Student: How does a nanobody grip a site that mixes an exposed strand edge, an acidic helix and nonpolar patches? The target is a DUF4177 domain-containing protein from Kibdelosporangium, possibly just one domain of it.

Target: MTGYEFGMVTWSISRDKGTVNLAGTAERLCRGGVSDIVEVLTGLGHEGWDVAACTTGRDYLIWTMRRQL

Starting nanobody: QVQLQESGGGLVQAGESLRLSCAASGGAISTYTVGWFRQAPGKEREFVASIMPSGITMYAMDFVKGRFTISRDNSKNTLYLQMNSLKPEDTAVYYCAARPGGRLLTSPSNAAYWGQGTQVTVSS

Here is the predicted structure of the unmutated complex.
């Protein structure tokens, strides 16, 4: 039986900043434009993280990340 | 193979600022995720900050709290760490690290290449 661990990537579009919160790790603060978020997501993908969901708010994007253990 | 050399460490008093440099050779840092780690006596090496090829930066929130700024100058192939409002708990050996491509560099196990380290000592 295989479980999942979860994380979240939150990014403010207008303020060029976000956070990465992964299970079992300390929060990371990120700076950069929304057009470069794909590099962060791809880097997480190389570590085995998949995007389980994405939602948006007025000024931000939120990705729910998951990784099979 | 990329080689990394830190400089700029030293003894400073609490509240002062210090700028670390990491000169790279053997590869263009613009194609690497590069960053800083530190290790205090008796503690594990811990993530401080990194910068990805796109220019996205990442910071450890707990202890930097907006006091540290990572930057790079691709034309000089050099990575920097500006450390402001230094505290005695910032005393550590600071290491430059690199990982090829747009891969994450947020833990010591991520690093492919390491510098030799530079000592930063903050006295009260």
């Amino acid at each position: 039986m295989t479980g999942y661990e979860f994380g979240m990537v939150t990014w403010s579009i207008s303020r060029d900043k976000g956070t990465v919160n992964l299970a079992g790790t300390a929060e990371r603060l990120c700076r950069g434009g929304v057009s470069d978020i794909v590099e962060v997501l791809t880097g997480l993908g190389h570590e085995g993280w998949d995007v389980a969901a994405c939602t948006t708010g007025r000024d931000y994007l939120i990705w729910t990340m998951r990784r099979q253990l | 193979q990329v080689q990394l050399q830190e400089s700029g460490g030293g003894l400073v008093q609490a509240g002062e600022s210090l700028r670390l440099s990491c000169a790279a050779s053997g590869g263009a840092i613009s194609t690497y995720t590069v960053g800083w780690f530190r290790q205090a006596p008796g503690k594990e090496r811990e993530f401080v900050a990194s910068i990805m090829p796109s220019g996205i930066t990442m910071y450890a929130m707990d202890f930097v709290k907006g006091r540290f700024t990572i930057s790079r100058d691709n034309s000089k192939n050099t990575l920097y760490l500006q450390m402001n409002s230094l505290k005695p708990e910032d005393t550590a050996v600071y290491y430059c690290a690199a990982r090829p491509g747009g891969r994450l560099l947020t833990s010591p196990s991520n690093a492919a290449y390491w510098g030799q380290g530079t000592q930063v000592t903050v006295s009260s």

Tutor: Binding strips water from polar groups, so they need new partners, while nonpolar surfaces need a close fit. All structures and outcomes here are computed, not measured. Numbering runs sequentially along each chain, without an antibody scheme, and every mutation is in the binder.

Student: Taking the start as the running best, what about isoleucine 56 to leucine with arginine 99 to valine?

Tutor: The mutant ranks about level, so neither mutation stays. In CDR2, Leu56 covers the target's Trp11, Asp36 and Val40 as isoleucine does. In CDR3, Val99 gives up a salt bridge to the target's Glu47, suggesting that this bridge is dispensable.

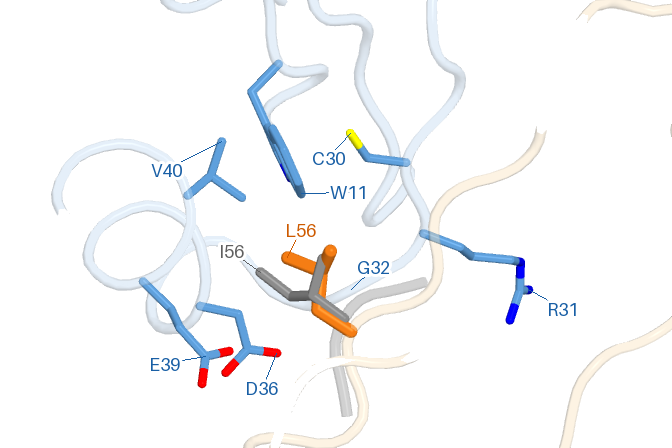
Isoleucine 56 to leucine near the target's Trp11, Asp36 and Val40, with the old side chain gray, the new orange and target residues blue. These views use one predicted model apiece and draw its polar contacts as dashes; the text goes by what most predictions agree on, which may be fewer bonds.

Student: And methionine 52 to leucine with glycine 102 to tyrosine?

Tutor: That is a predicted loss. Leu52 still meets the target's Glu39, and Tyr102 rests against it where glycine only grazes it. However, binder Ser54 and Met58 lose the target's Asp36 and Val40, respectively, so the substitutions may unsettle CDR2.

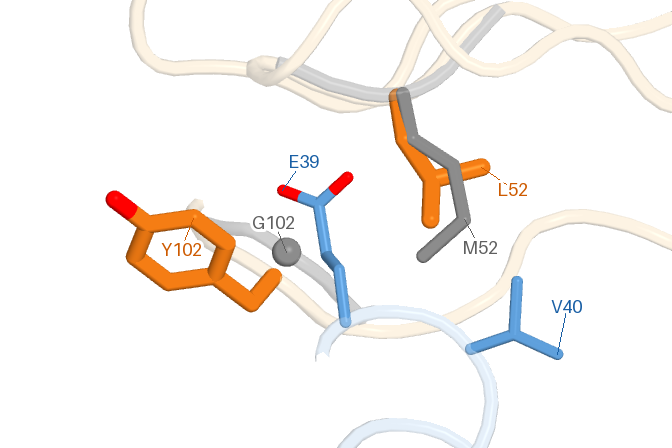
Methionine 52 to leucine and glycine 102 to tyrosine, with the target's Glu39 and Val40.

Student: Tyrosine 59 to phenylalanine with leucine 104 to tyrosine?

Tutor: It ranks far lower, with no reliable binding arrangement. Tyr59 makes a backbone hydrogen bond to the target's Leu29, which phenylalanine could keep. Leu104 lies against the target's helix at Gly43 and Leu44, where a ring might be too bulky, though neither mutation is isolated.

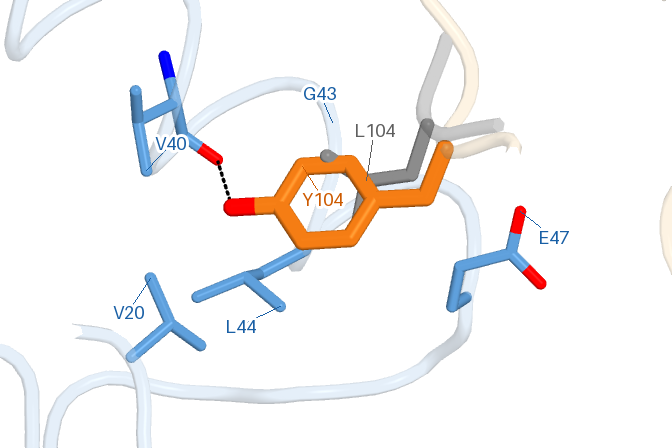
Leucine 104 to tyrosine beside the target's Gly43 and Leu44.

Student: How about threonine 57 to alanine with arginine 103 to tyrosine?

Tutor: A large predicted loss follows. Originally Thr57 pairs backbones with the target's Arg31, and Arg103 leans on the target's His46. The mutant's placement is too uncertain for contacts to explain the drop.

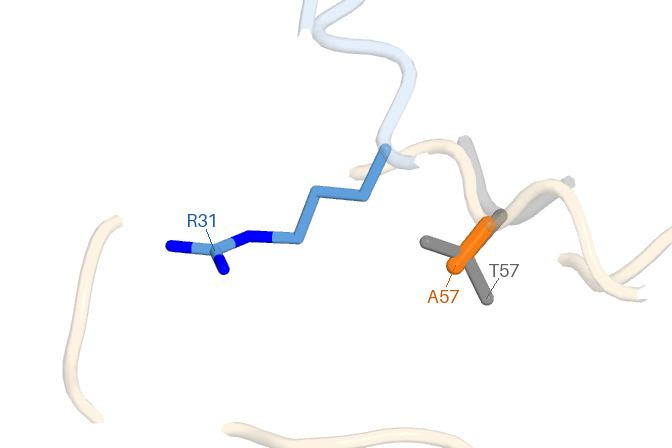
Threonine 57 to alanine beside the target's Arg31.

Student: Serine 54 to asparagine with leucine 104 to glutamate?

Tutor: This ranks far lower and docks uncertainly. Ser54 normally hydrogen-bonds to the target's Glu39. Glu104 would bring negative charge onto a nonpolar patch near the target's Glu47, a plausible but unproven cause.

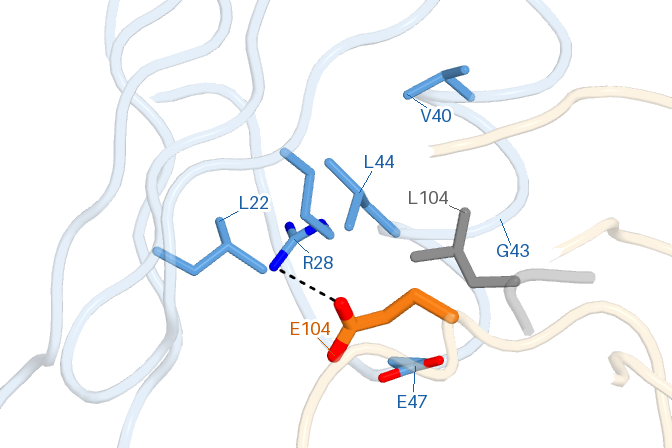
Leucine 104 to glutamate near the target's Gly43, Leu44 and Glu47.

Student: Threonine 57 to methionine with leucine 104 to histidine?

Tutor: The predicted loss is large, with no dependable placement. Methionine lacks the branching that suits threonine to strand pairing, and histidine puts a polar ring where leucine covers the helix. Either could matter.

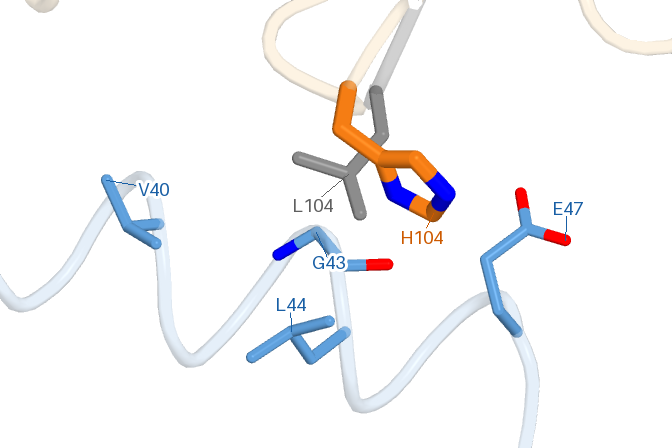
Leucine 104 to histidine, overlaid on the earlier design's pose, near the target's Gly43 and Leu44.

Student: Tyrosine 59 to lysine with arginine 103 to serine?

Tutor: It ranks far lower, and its position is unresolved. Lys59 would bring positive charge near the target's Arg31, while serine may be too short to reach the target's His46. The starting design remains the running best.

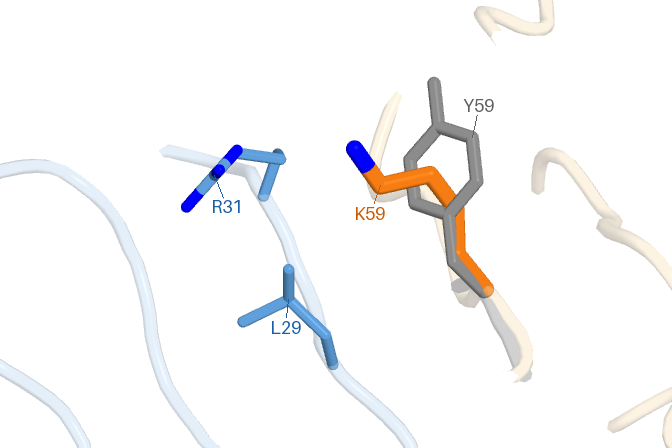
Tyrosine 59 to lysine, overlaid on the earlier design's pose, beside the target's Leu29 and Arg31.

Student: Serine 54 to alanine with leucine 104 to isoleucine?

Tutor: The ranking is essentially unchanged, so neither is kept. Ala54 loses the side-chain hydrogen bond to the target's Glu39 but retains the backbone one, and binder Ile56 adds another. Ile104 still covers the target's Gly43 and Leu44. Apparently the hydroxyl is optional and a similar aliphatic side chain fits the helix.

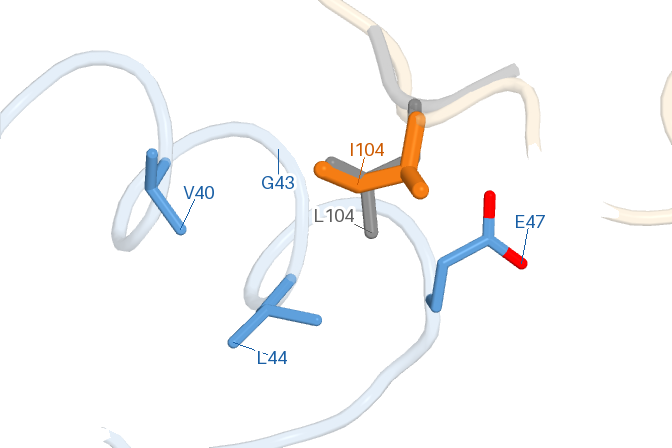
Leucine 104 to isoleucine beside the target's Gly43 and Leu44.

Student: Threonine 106 to aspartate with asparagine 110 to glutamine?

Tutor: This gives a predicted gain and becomes the running best. In CDR3, Asp106 keeps threonine's backbone hydrogen bond to the target's Arg28 and adds a salt bridge with it. Gln110, like asparagine, only brushes the target's Glu47, so the charge pairing is the likelier contributor.

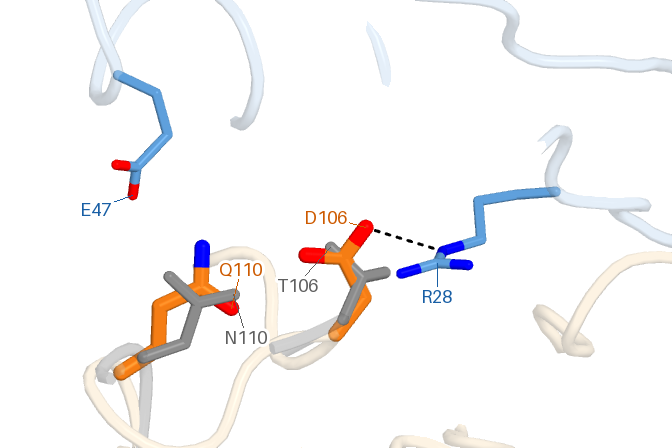
Threonine 106 to aspartate and asparagine 110 to glutamine, with the target's Arg28 and Glu47.

Student: From there, tyrosine 59 to histidine with aspartate 106 to serine?

Tutor: The mutant ranks lower. Both positions keep their backbone bonds, but neutral Ser106 forfeits the salt bridge to the target's Arg28. That supports a role for the charge, although His59 may share responsibility.

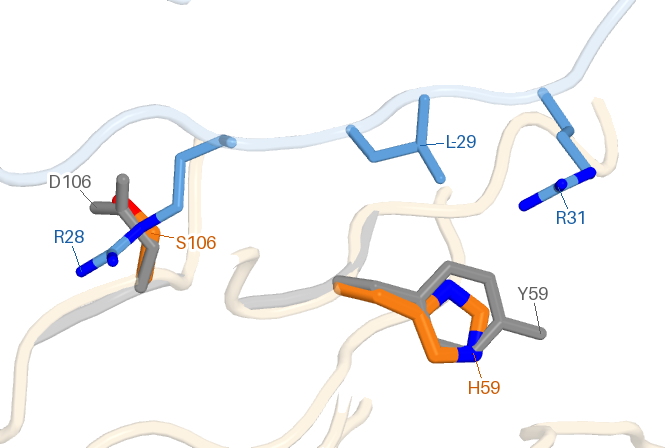
Tyrosine 59 to histidine and aspartate 106 to serine, with the target's Arg28, Leu29 and Arg31.

Student: Isoleucine 56 to leucine with arginine 99 to isoleucine?

Tutor: It roughly ties, leaving the running best in place. Leu56 keeps isoleucine's contacts and also reaches the target's Cys30. Ile99 drops the bridge to the target's Glu47, which binder Gln110 now hydrogen-bonds, perhaps compensating.

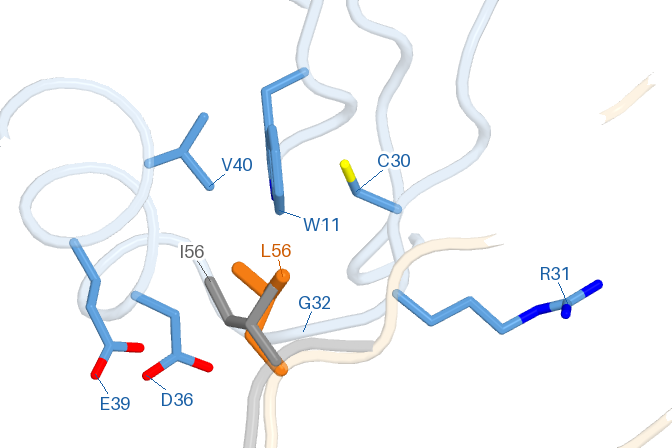
Isoleucine 56 to leucine near the target's Trp11, Cys30, Asp36 and Val40.

Student: Methionine 52 to phenylalanine with serine 54 to leucine?

Tutor: The pair ranks higher, and both are carried forward. Phe52 extends methionine's contact with the target's Glu39 to neighboring Val40. Leu54 swaps serine's side-chain hydrogen bond for packing against that glutamate, keeping the backbone bond. Binder Ile56 also gains the target's Gly32 and Glu39. Even an acidic helix offers carbon surface, and covering it probably helps.

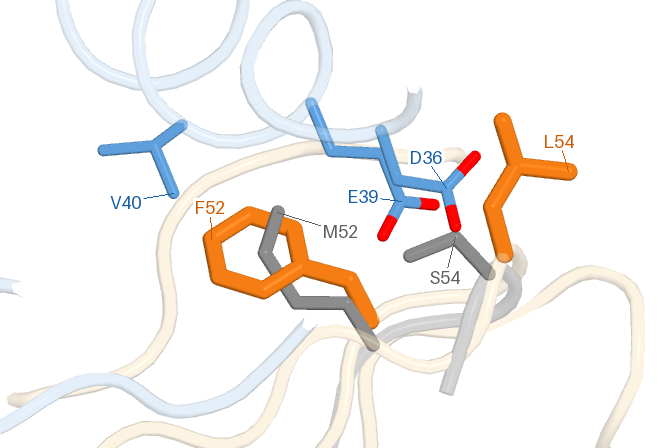
Serine 54 to leucine and methionine 52 to phenylalanine, with the target's Asp36, Glu39 and Val40.

Student: Phenylalanine 52 to leucine with leucine 54 to serine?

Tutor: Here there is a predicted loss. Leu52 misses the target's Val40, and binder Ile56 surrenders its new contacts. Ser54 recovers its side-chain hydrogen bond, but that seems not to replace the packing.

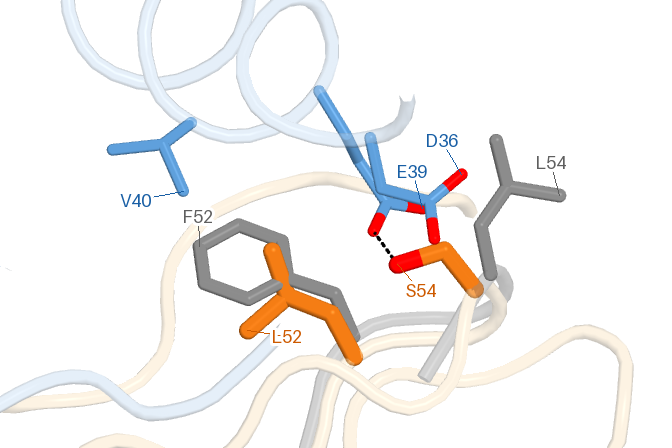
Leucine 54 to serine and phenylalanine 52 to leucine, with the target's Asp36, Glu39 and Val40.

Student: Threonine 57 to glutamine with methionine 58 to tyrosine?

Tutor: The ranking barely moves, and neither is adopted. Gln57 preserves backbone pairing with the target's Arg31 and adds packing, so threonine's branching is apparently not required. Tyr58 keeps methionine's contacts with the target's Arg28 and Cys30 and reaches Val20. More contact need not mean a predicted gain.

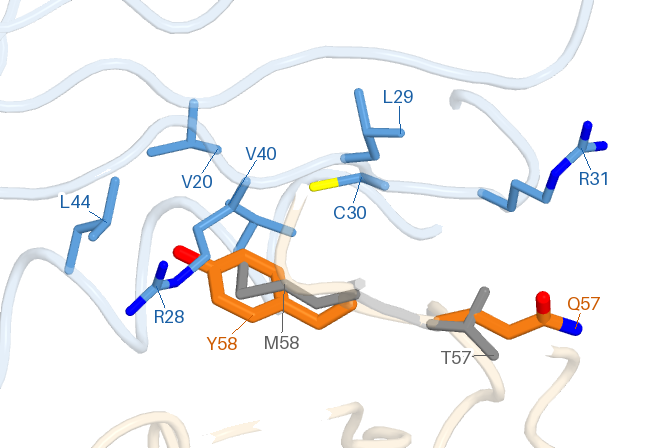
Methionine 58 to tyrosine and threonine 57 to glutamine, with the target's Val20, Arg28, Cys30 and Arg31.

Student: Threonine 33 to valine with arginine 99 to valine?

Tutor: A predicted gain makes this the running best. Position 33, in CDR1, has no lasting target contact before or after, and Val99 abandons the bridge to the target's Glu47. Binder Leu54 picks up the target's Asp36, while binder Ile56 releases Glu39. These contacts don't explain the gain, and earlier mutants lacking Arg99 only tie.

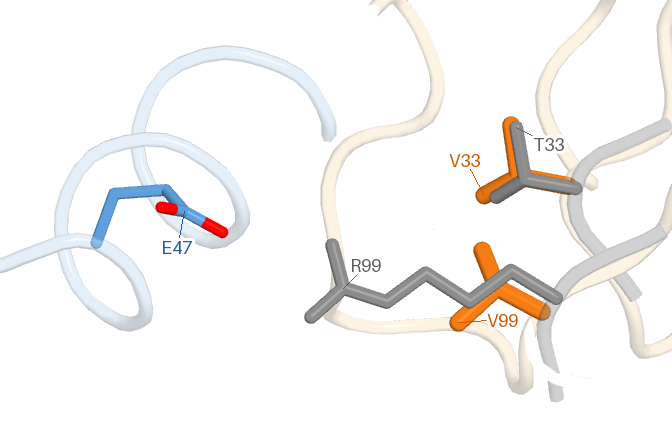
Arginine 99 to valine and threonine 33 to valine, with the target's Glu47.

Student: Phenylalanine 52 to tyrosine with leucine 54 to lysine?

Tutor: It ranks about the same, so the running best stands. Tyr52 touches the target's Glu39 but loses Val40. Lys54 keeps leucine's packing on the target's Asp36 and Glu39, and the backbone bond, yet forms no salt bridge. Its carbon chain may simply stand in for leucine.

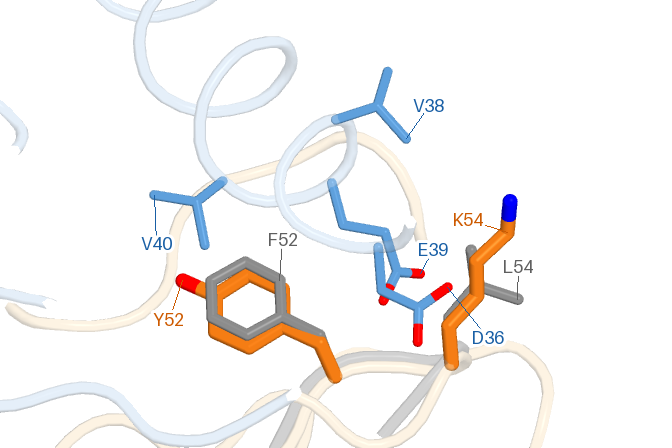
Leucine 54 to lysine and phenylalanine 52 to tyrosine, with the target's Asp36, Glu39 and Val40.

Student: Methionine 58 to tryptophan with leucine 104 to histidine?

Tutor: The result is a large predicted loss. Trp58 adds the target's Val20 and Val40, while His104 adds its Leu44 and a hydrogen bond to the Gly43 backbone. However, framework Met61 of the binder loses backbone pairing with the target's Glu27. Crowding or a buried polar ring might be responsible, but that bond also vanishes in the preceding tie, so its loss is unlikely to be the whole explanation.

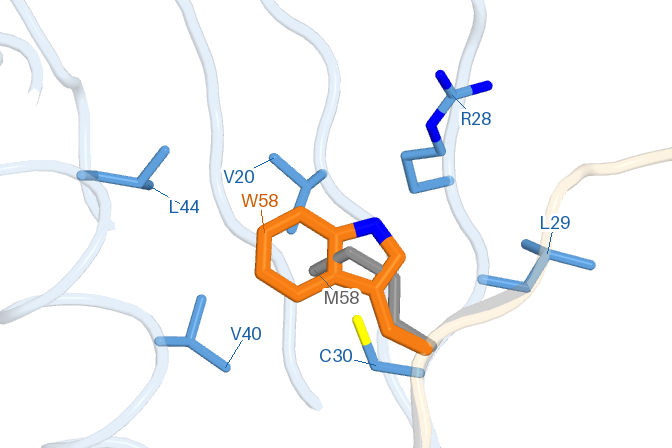
Methionine 58 to tryptophan near the target's Val20, Arg28, Cys30 and Val40.

Student: Which design is best overall?

Tutor: The one carrying Val33, Phe52, Leu54, Val99, Asp106 and Gln110. It ranks far higher than the start, with a confidently predicted interface.

Final nanobody: QVQLQESGGGLVQAGESLRLSCAASGGAISTYVVGWFRQAPGKEREFVASIFPLGITMYAMDFVKGRFTISRDNSKNTLYLQMNSLKPEDTAVYYCAAVPGGRLLDSPSQAAYWGQGTQVTVSS

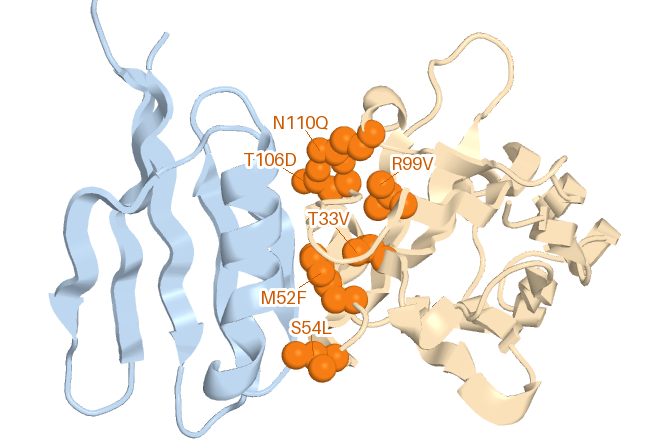
The whole final complex, with the target pale blue, the binder pale orange and side chains that differ from the start as orange spheres.

Student: So what does this target want from a binder?

Tutor: The predictions favor backbone pairing from binder positions 57, 59 and 61 to the target's Arg31, Leu29 and Glu27, with an acidic residue at 106 facing the target's Arg28. Against the helix, they favor an aromatic ring at 52 and a long carbon-rich side chain at 54. Isoleucine or leucine suits 56, beside the target's Trp11, and methionine or tyrosine suits 58. A salt bridge from 99 appears unnecessary.

Keep leucine or isoleucine at 104, over the target's Gly43, since every mutant with a ring or charge there ranks far lower. Be wary too of leucine at 52, tryptophan at 58, and replacing binder Tyr59 or Arg103. All these mutations come in pairs, so the predictions leave their individual effects uncertain.